Mutations in a nanobody against a bacterial retroviral aspartyl protease

The target was a retroviral aspartyl protease from bacteria.

Target sequence: MGRIFKEIEIEGQPAMALFDSGATYTYVRSPLVSNAARKSVARPVHVLLGGKDVEIRELCIVDGKIEGLDFFTDAVPLDEIGQADGHKLDAIIGATTMEHWEIKLDPKNLELDLEGLKRREFTEF

Starting nanobody, numbered sequentially along the chain: QVQLQESGGGLVQAGGSLRLSCAASGSISSSMAMGWYRQAPGKEREFVAAISTSGFTKYRDSVKGRFTISRDNAKNTVYLQMNSLKPEDTAVYYCAAGNYWDPDNMDYWGQGTQVTVSS

Backbone model:
């Protein structure tokens, strides 16, 4: 099973992203979101990201594009995200973002199923 | 560590064309941005064009429509097709690369290749 890496757009800029269903949150490198409004969380959250303890103190709302399809998400700005499988990362797209937009992973073929994102239709109850 | 080697510079008459090439070697990343910059005598180095790994491009306004940046990721090579050249395009052209997309802050630089456009 391979990891899915794709260059996407975040805030109008190209960004190398890992799509990671094992990550709860979406993370972006701070320089990509320098103009996005930040909101401090009242109680910081601790996560283990790539074996390193990370304290989540802020969120921002970002706009992006995957294969030309628009999405938006809350994201954790980090100064550095690191690398995986030789890819230096600008972003990790986490499970909450993928569930929101019904983005599905096909690790066998290293592909994304973007039909949910293309529809942009949701049933609320 | 990334090494960059430019080629393709030379002397050309106004209205002519040149194609620059830049081969990258060393620790190439899949997120590496590549671009072209130029510096005329007595002036500061200026941005010309940049391209991301998937083909996202940015151009200096004065070269849009005349210059085209492209890349061949299999060869780790970036190209600059320069058409409708003008004497003000005369400069040393530098290839640059960055670990991330940041045309204002590239990490690696080539030695430069001279482009001279005569009237």
């Amino acid at each position: 099973m391979g990891r899915i890496f794709k260059e996407i757009e975040i805030e109008g800029q190209p960004a190398m992203a890992l799509f990671d269903s094992g990550a709860t949150y979406t993370y972006v490198r701070s320089p990509l979101v320098s103009n996005a409004a930040r909101k401090s969380v009242a109680r910081p959250v601790h996560v283990l990201l790539g074996g390193k303890d990370v304290e989540i103190r802020e969120l921002c709302i970002v706009d992006g594009k995957i294969e030309g399809l628009d999405f938006f998400t809350d994201a954790v700005p980090l100064d550095e995200i690191g690398q995986a499988d030789g890819h230096k990362l600008d972003a990790i797209i986490g499970a909450t973002t993928m569930e929101h937009w019904e983005i599905k992973l096909d690790p066998k073929n290293l592909e994304l199923d973007l039909e949910g994102l293309k529809r942009r239709e949701f049933t609320e109850f | 560590q990334v090494q960059l080697q430019e080629s393709g510079g030379g002397l050309v008459q106004a209205g002519g064309s040149l194609r620059l090439s830049c081969a990258a070697s060393g620790s190439i990343s899949s997120s590496m941005a590549m671009g072209w910059y130029r510096q005329a005598p007595g002036k500061e180095r200026e941005f010309v064009a940049a391209i991301s790994t998937s083909g996202f491009t940015k151009y200096r306004d004065s070269v849009k429509g005349r210059f085209t940046i492209s890349r061949d990721n299999a060869k780790n090579t970036v190209y600059l097709q320069m058409n409708s050249l003008k004497p003000e395009d005369t400069a040393v052209y530098y290839c640059a690369a960055g670990n991330y997309w940041d045309p204002d802050n590239m990490d690696y630089w080539g030695q430069g290749t001279q482009v001279t456009v005569s009237s």

Nothing was measured in a lab: the structures were predicted, and each effect was called from how the model rated the interface.

The first mutant, Ser29Asp/Ser54Phe, was a far poorer predicted binder than the starting design. In CDR1, Ser29 had only grazed target Lys88, whereas Ser54 in CDR2 had sat against target Glu7 and hydrogen bonded to it through both backbone and side chain. The mutant could not be placed reliably. Trading a hydroxyl for a bulky ring beside a carboxylate seemed the likelier problem, but neither mutation was tested alone.

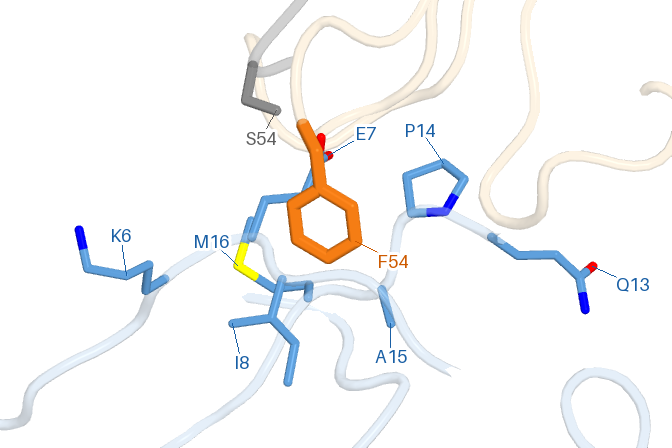
Ser54Phe laid onto the starting pose near target Glu7 and Pro14, with the old side chain gray, the new one orange and target residues blue. Throughout, dashed lines are the polar contacts of just the one model drawn; the text counts only contacts that most of the models share.

Phe56Trp in CDR2 ranked worse, so the starting design stayed the current lead. Phe56 had rested against target Glu9 and Pro14, and tryptophan gave no dependable pose. Since both are aromatic, the larger indole may simply have fitted this spot less well.

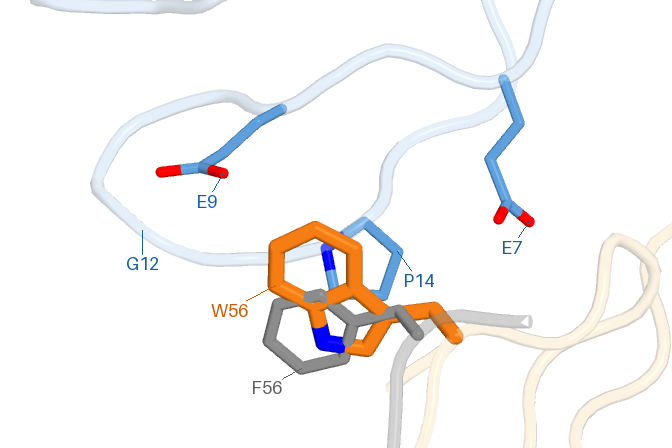
Phe56Trp beside target Glu7, Glu9, Gly12 and Pro14.

In CDR3, the predicted effect of Tyr100Asn/Trp101Leu was strongly negative. Tyr100 had lain against target Arg29, Lys88 and Asp90, and Trp101 against target Pro14. With both rings gone, the placement became uncertain. The loop probably lost too much contact surface, though each position's share was unknown.

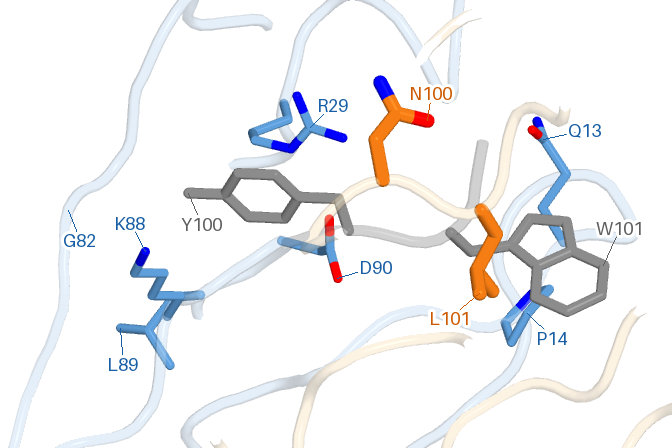
Tyr100Asn/Trp101Leu laid onto the starting pose near target Pro14, Arg29, Lys88 and Asp90.

Ser30Asn in CDR1 was predicted to be tolerated, ranking about level, and was not kept. Asparagine preserved the serine's hydrogen bond to target His87 and added some packing against it. Either small polar side chain apparently served, and the extra contact brought no clear benefit.

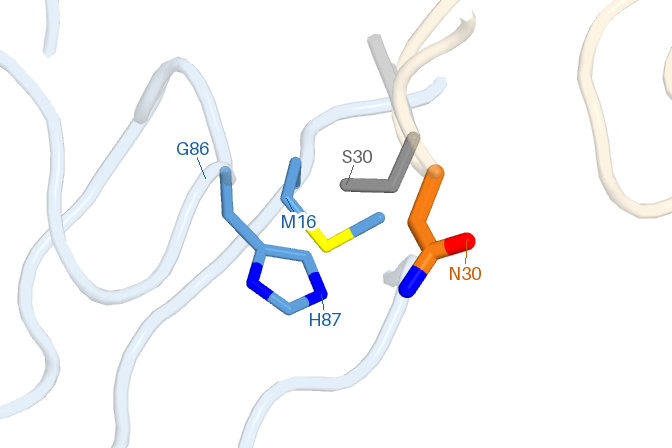
Ser30Asn beside target Met16, Gly86 and His87.

The CDR2 mutant Ser52Asn/Ser54Gly ranked far worse. Both serines had hydrogen bonded to target Glu7, and Ser52 had also touched target Pro14. No convincing complex emerged for the mutant. Short hydroxyl side chains are good partners for a carboxylate, and replacing both at once may have undone the loop's hold on Glu7.

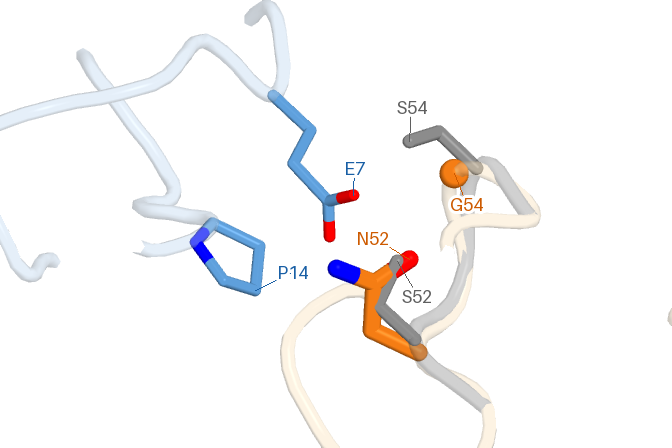
Ser52Asn/Ser54Gly laid onto the starting pose near target Glu7 and Pro14.

Tyr100Trp gave a better predicted binder and became the current lead. The tyrosine had contacted target Arg29, Lys88 and Asp90, but the tryptophan lay against target Pro14 and the nanobody shifted. Binder Ile28 reached target Gly86, Ser31 gained a hydrogen bond to target His87, and Thr53 gained a backbone hydrogen bond to target Glu7. In exchange, binder Ser54 stopped packing against Glu7, Asn99 lost a hydrogen bond to Lys88, and Trp101 left Pro14. The gain may have come from this whole rearrangement as much as from the larger ring itself.

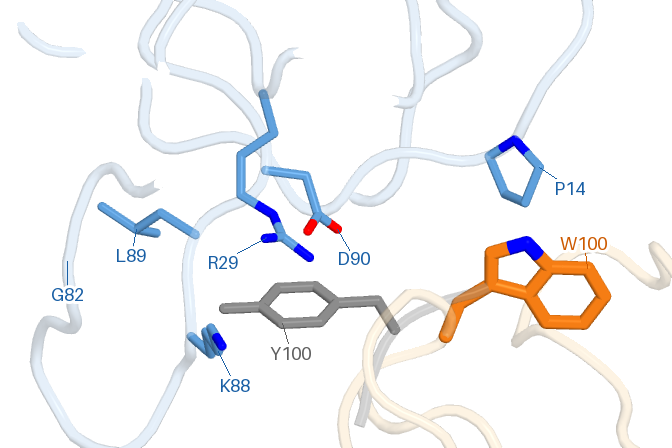
Tyr100Trp with target Pro14, Arg29, Lys88 and Asp90.

On that background, Thr53Leu/Asn99Glu/Trp100Tyr was predicted to be advantageous, and all three mutations were carried forward. In CDR2, Leu53 gave up threonine's side-chain hydrogen bond to target Glu7 but kept the backbone one. In CDR3, Asn99 had hydrogen bonded to target Asp90 and the backbone of Lys88, while Glu99 formed a salt bridge with Lys88 and still lay against it. The restored Tyr100 returned to target Arg29, Lys88 and Asp90.

The pose shifted again, bringing binder Met32 onto target Glu7, Pro14 and Ala15. The recently gained Ile28 and Ser31 contacts disappeared, as did one between binder Phe56 and target Gln13. Charge pairing and the new methionine packing were both plausible contributors, but no single mutation could take the credit.

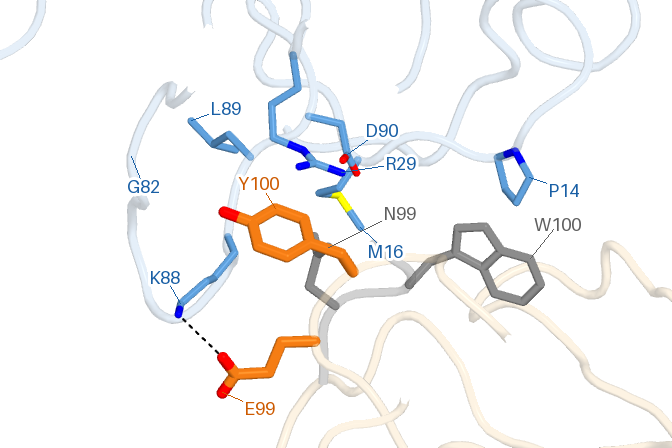
Asn99Glu and Trp100Tyr with target Pro14, Arg29, Lys88 and Asp90.

Ser29Glu/Ser54Gly ranked better and became the current lead. Binder position 29 had no stable target contact before or after. Gly54 kept the backbone hydrogen bond to target Glu7 while losing serine's other contacts with it, and binder Tyr100 lost touch with target Asp90. These losses did not explain the gain. The result did show that the hydroxyl at 54 was dispensable here, which cast suspicion on Ser52Asn in the earlier pair.

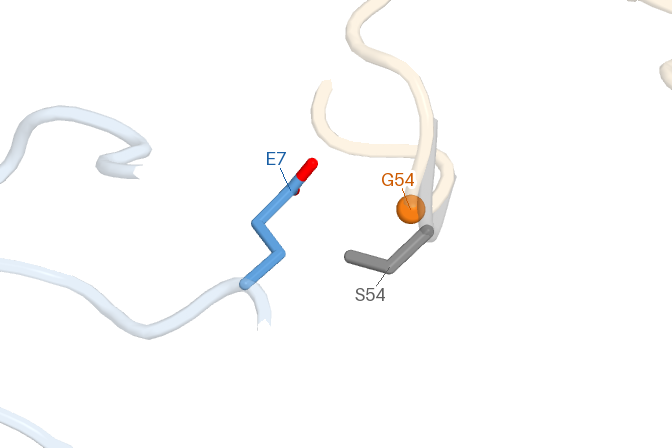
Ser54Gly beside target Glu7.

The predicted effect of Glu29Asn was about neutral, so Glu29 stayed. The glutamate had no lasting partner, and asparagine only brushed target Gly86. That suggested the negative charge at this CDR1 position mattered little.

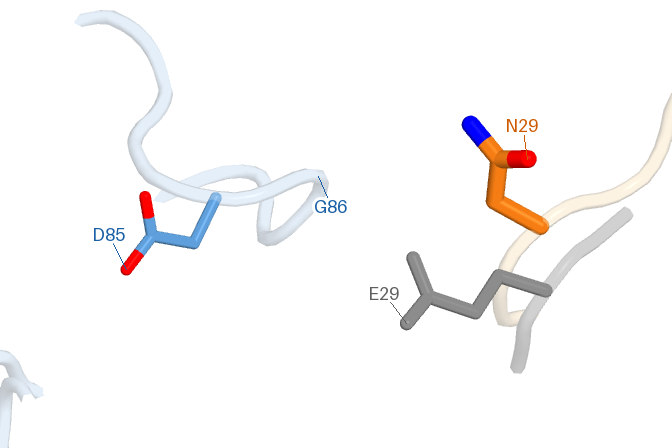
Glu29Asn near target Asp85 and Gly86.

Phe56Met/Tyr100Lys was predicted to be severely damaging. In the current lead, Phe56 covered target Glu9 and Pro14, and Tyr100 leaned on target Arg29 and Lys88. The mutant had no trustworthy pose. Flexible chains may have been poor substitutes for flat rings, and the lysine would also have brought positive charge close to basic target residues.

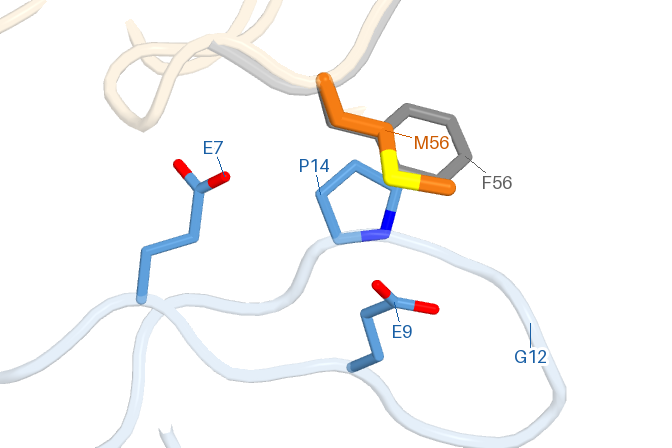
Phe56Met laid onto the current lead's pose near target Glu9 and Pro14.

At the same positions, Phe56Asn/Tyr100Arg made a far poorer predicted binder. The same aromatic contacts were at stake, and again the nanobody could not be placed with confidence. Asparagine offers little nonpolar surface to a proline, and arginine may have been repelled by target Arg29 and Lys88 despite the nearby Asp90. Neither pair separated the two positions.

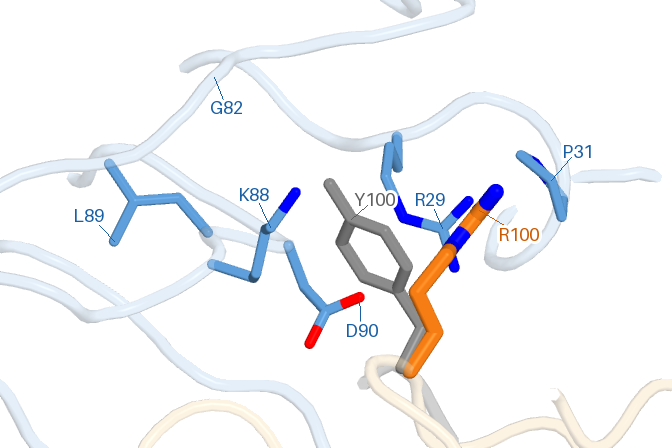
Tyr100Arg laid onto the current lead's pose near target Arg29, Lys88 and Asp90.

For Met32Phe/Gly54Asn the predicted effect was positive, and this mutant became the current lead. In CDR1, Phe32 kept methionine's contacts with target Glu7, Pro14 and Ala15 and extended to Met16. Asn54 retained the backbone hydrogen bond to target Glu7 and restored packing against it. Elsewhere, binder Glu29 settled against target Gly86 and His87, and Tyr100 regained target Asp90. A rigid ring plausibly suited the largely nonpolar stretch from Pro14 to Met16, though Asn54 could also have contributed.

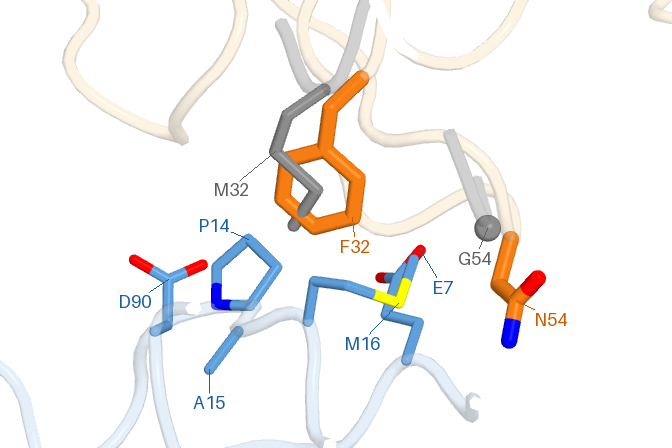
Met32Phe/Gly54Asn with target Glu7, Pro14, Ala15 and Met16.

Trp101Phe in CDR3 ranked about the same and was not adopted. Phenylalanine lay against target Pro14 as tryptophan had, so the smaller ring seemed sufficient for that contact.

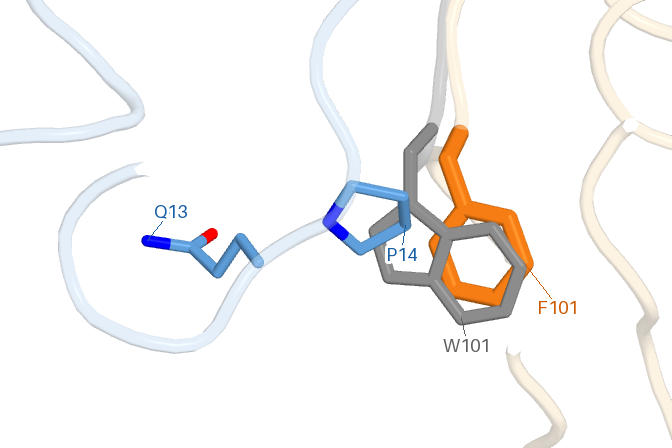
Trp101Phe beside target Gln13 and Pro14.

Asn54Gly/Pro103Leu ranked far worse than the current lead. Asn54 had packed against target Glu7 and bonded to it through the backbone, while Pro103 in CDR3 had no persistent target contact. The mutant gave no reliable pose. Glycine at 54 had been acceptable in an earlier lead, so losing a proline that shaped CDR3 was one possible cause. Alternatively, Asn54 may have become important once Phe32 was present.

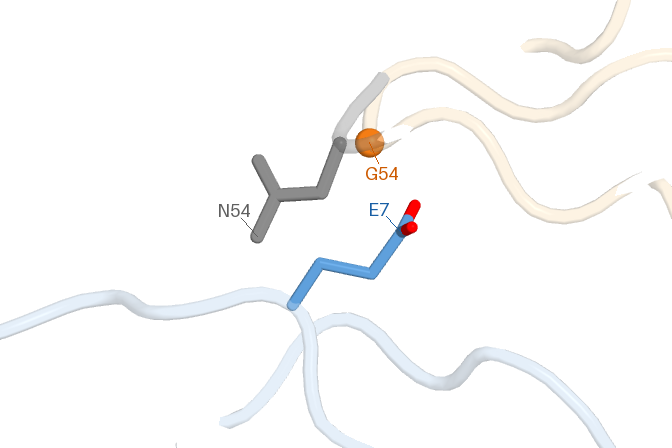
Asn54Gly beside target Glu7.

Ser52Leu in CDR2 was predicted to be highly damaging. Ser52 had hydrogen bonded to target Glu7 while sitting against Pro14, and with leucine the placement was uncertain. Leucine's side chain cannot make that bond and may have been too large for the space. Extra bulk could also have been the trouble with asparagine here earlier.

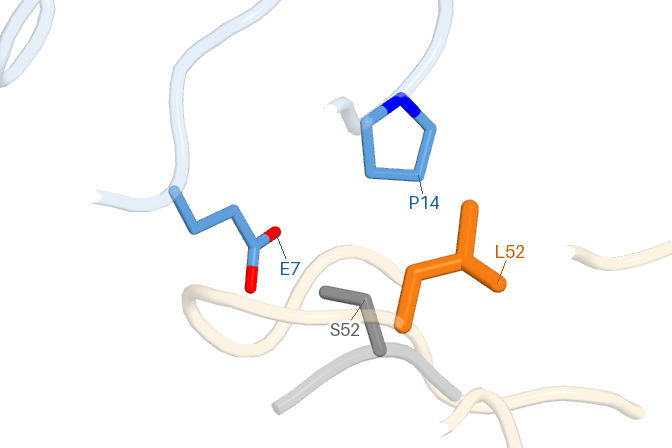
Ser52Leu laid onto the current lead's pose near target Glu7 and Pro14.

The best design overall was the lead reached with Met32Phe/Gly54Asn. It differed from the start by Ser29Glu/Met32Phe/Thr53Leu/Ser54Asn/Asn99Glu and was a far better predicted binder, with a confidently modelled interface.

Final sequence: QVQLQESGGGLVQAGGSLRLSCAASGSIESSFAMGWYRQAPGKEREFVAAISLNGFTKYRDSVKGRFTISRDNAKNTVYLQMNSLKPEDTAVYYCAAGEYWDPDNMDYWGQGTQVTVSS

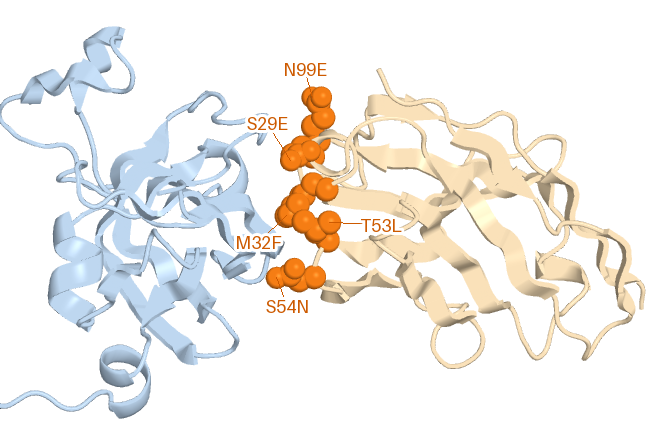
The whole final complex, with the target pale blue, the binder pale orange and side chains that differ from the start as orange spheres.

Taken together, the predictions favored a binder that held target Glu7 with CDR2, surrounded target Pro14 with aromatic rings, and engaged target Lys88 with CDR3. At Glu7, that meant a small hydrogen-bonding serine at binder position 52, plus backbone hydrogen bonds from 53 and 54, where the side chains had more freedom. Around Pro14, the best design had phenylalanine at binder positions 32 and 56, and either tryptophan or phenylalanine served at 101. Near Lys88, it paired an acidic Glu99 with an aromatic Tyr100, although tryptophan at 100 also ranked well in a different pose. Binder positions 29 and 30 each tolerated a polar swap made alone.

The predictions argued directly against leucine at 52 and tryptophan at 56. On the weaker evidence of combined mutations, they also disfavored asparagine at 52, phenylalanine at 54, losing the rings at 56, 100 and 101, positive charge at 100, and replacing Pro103.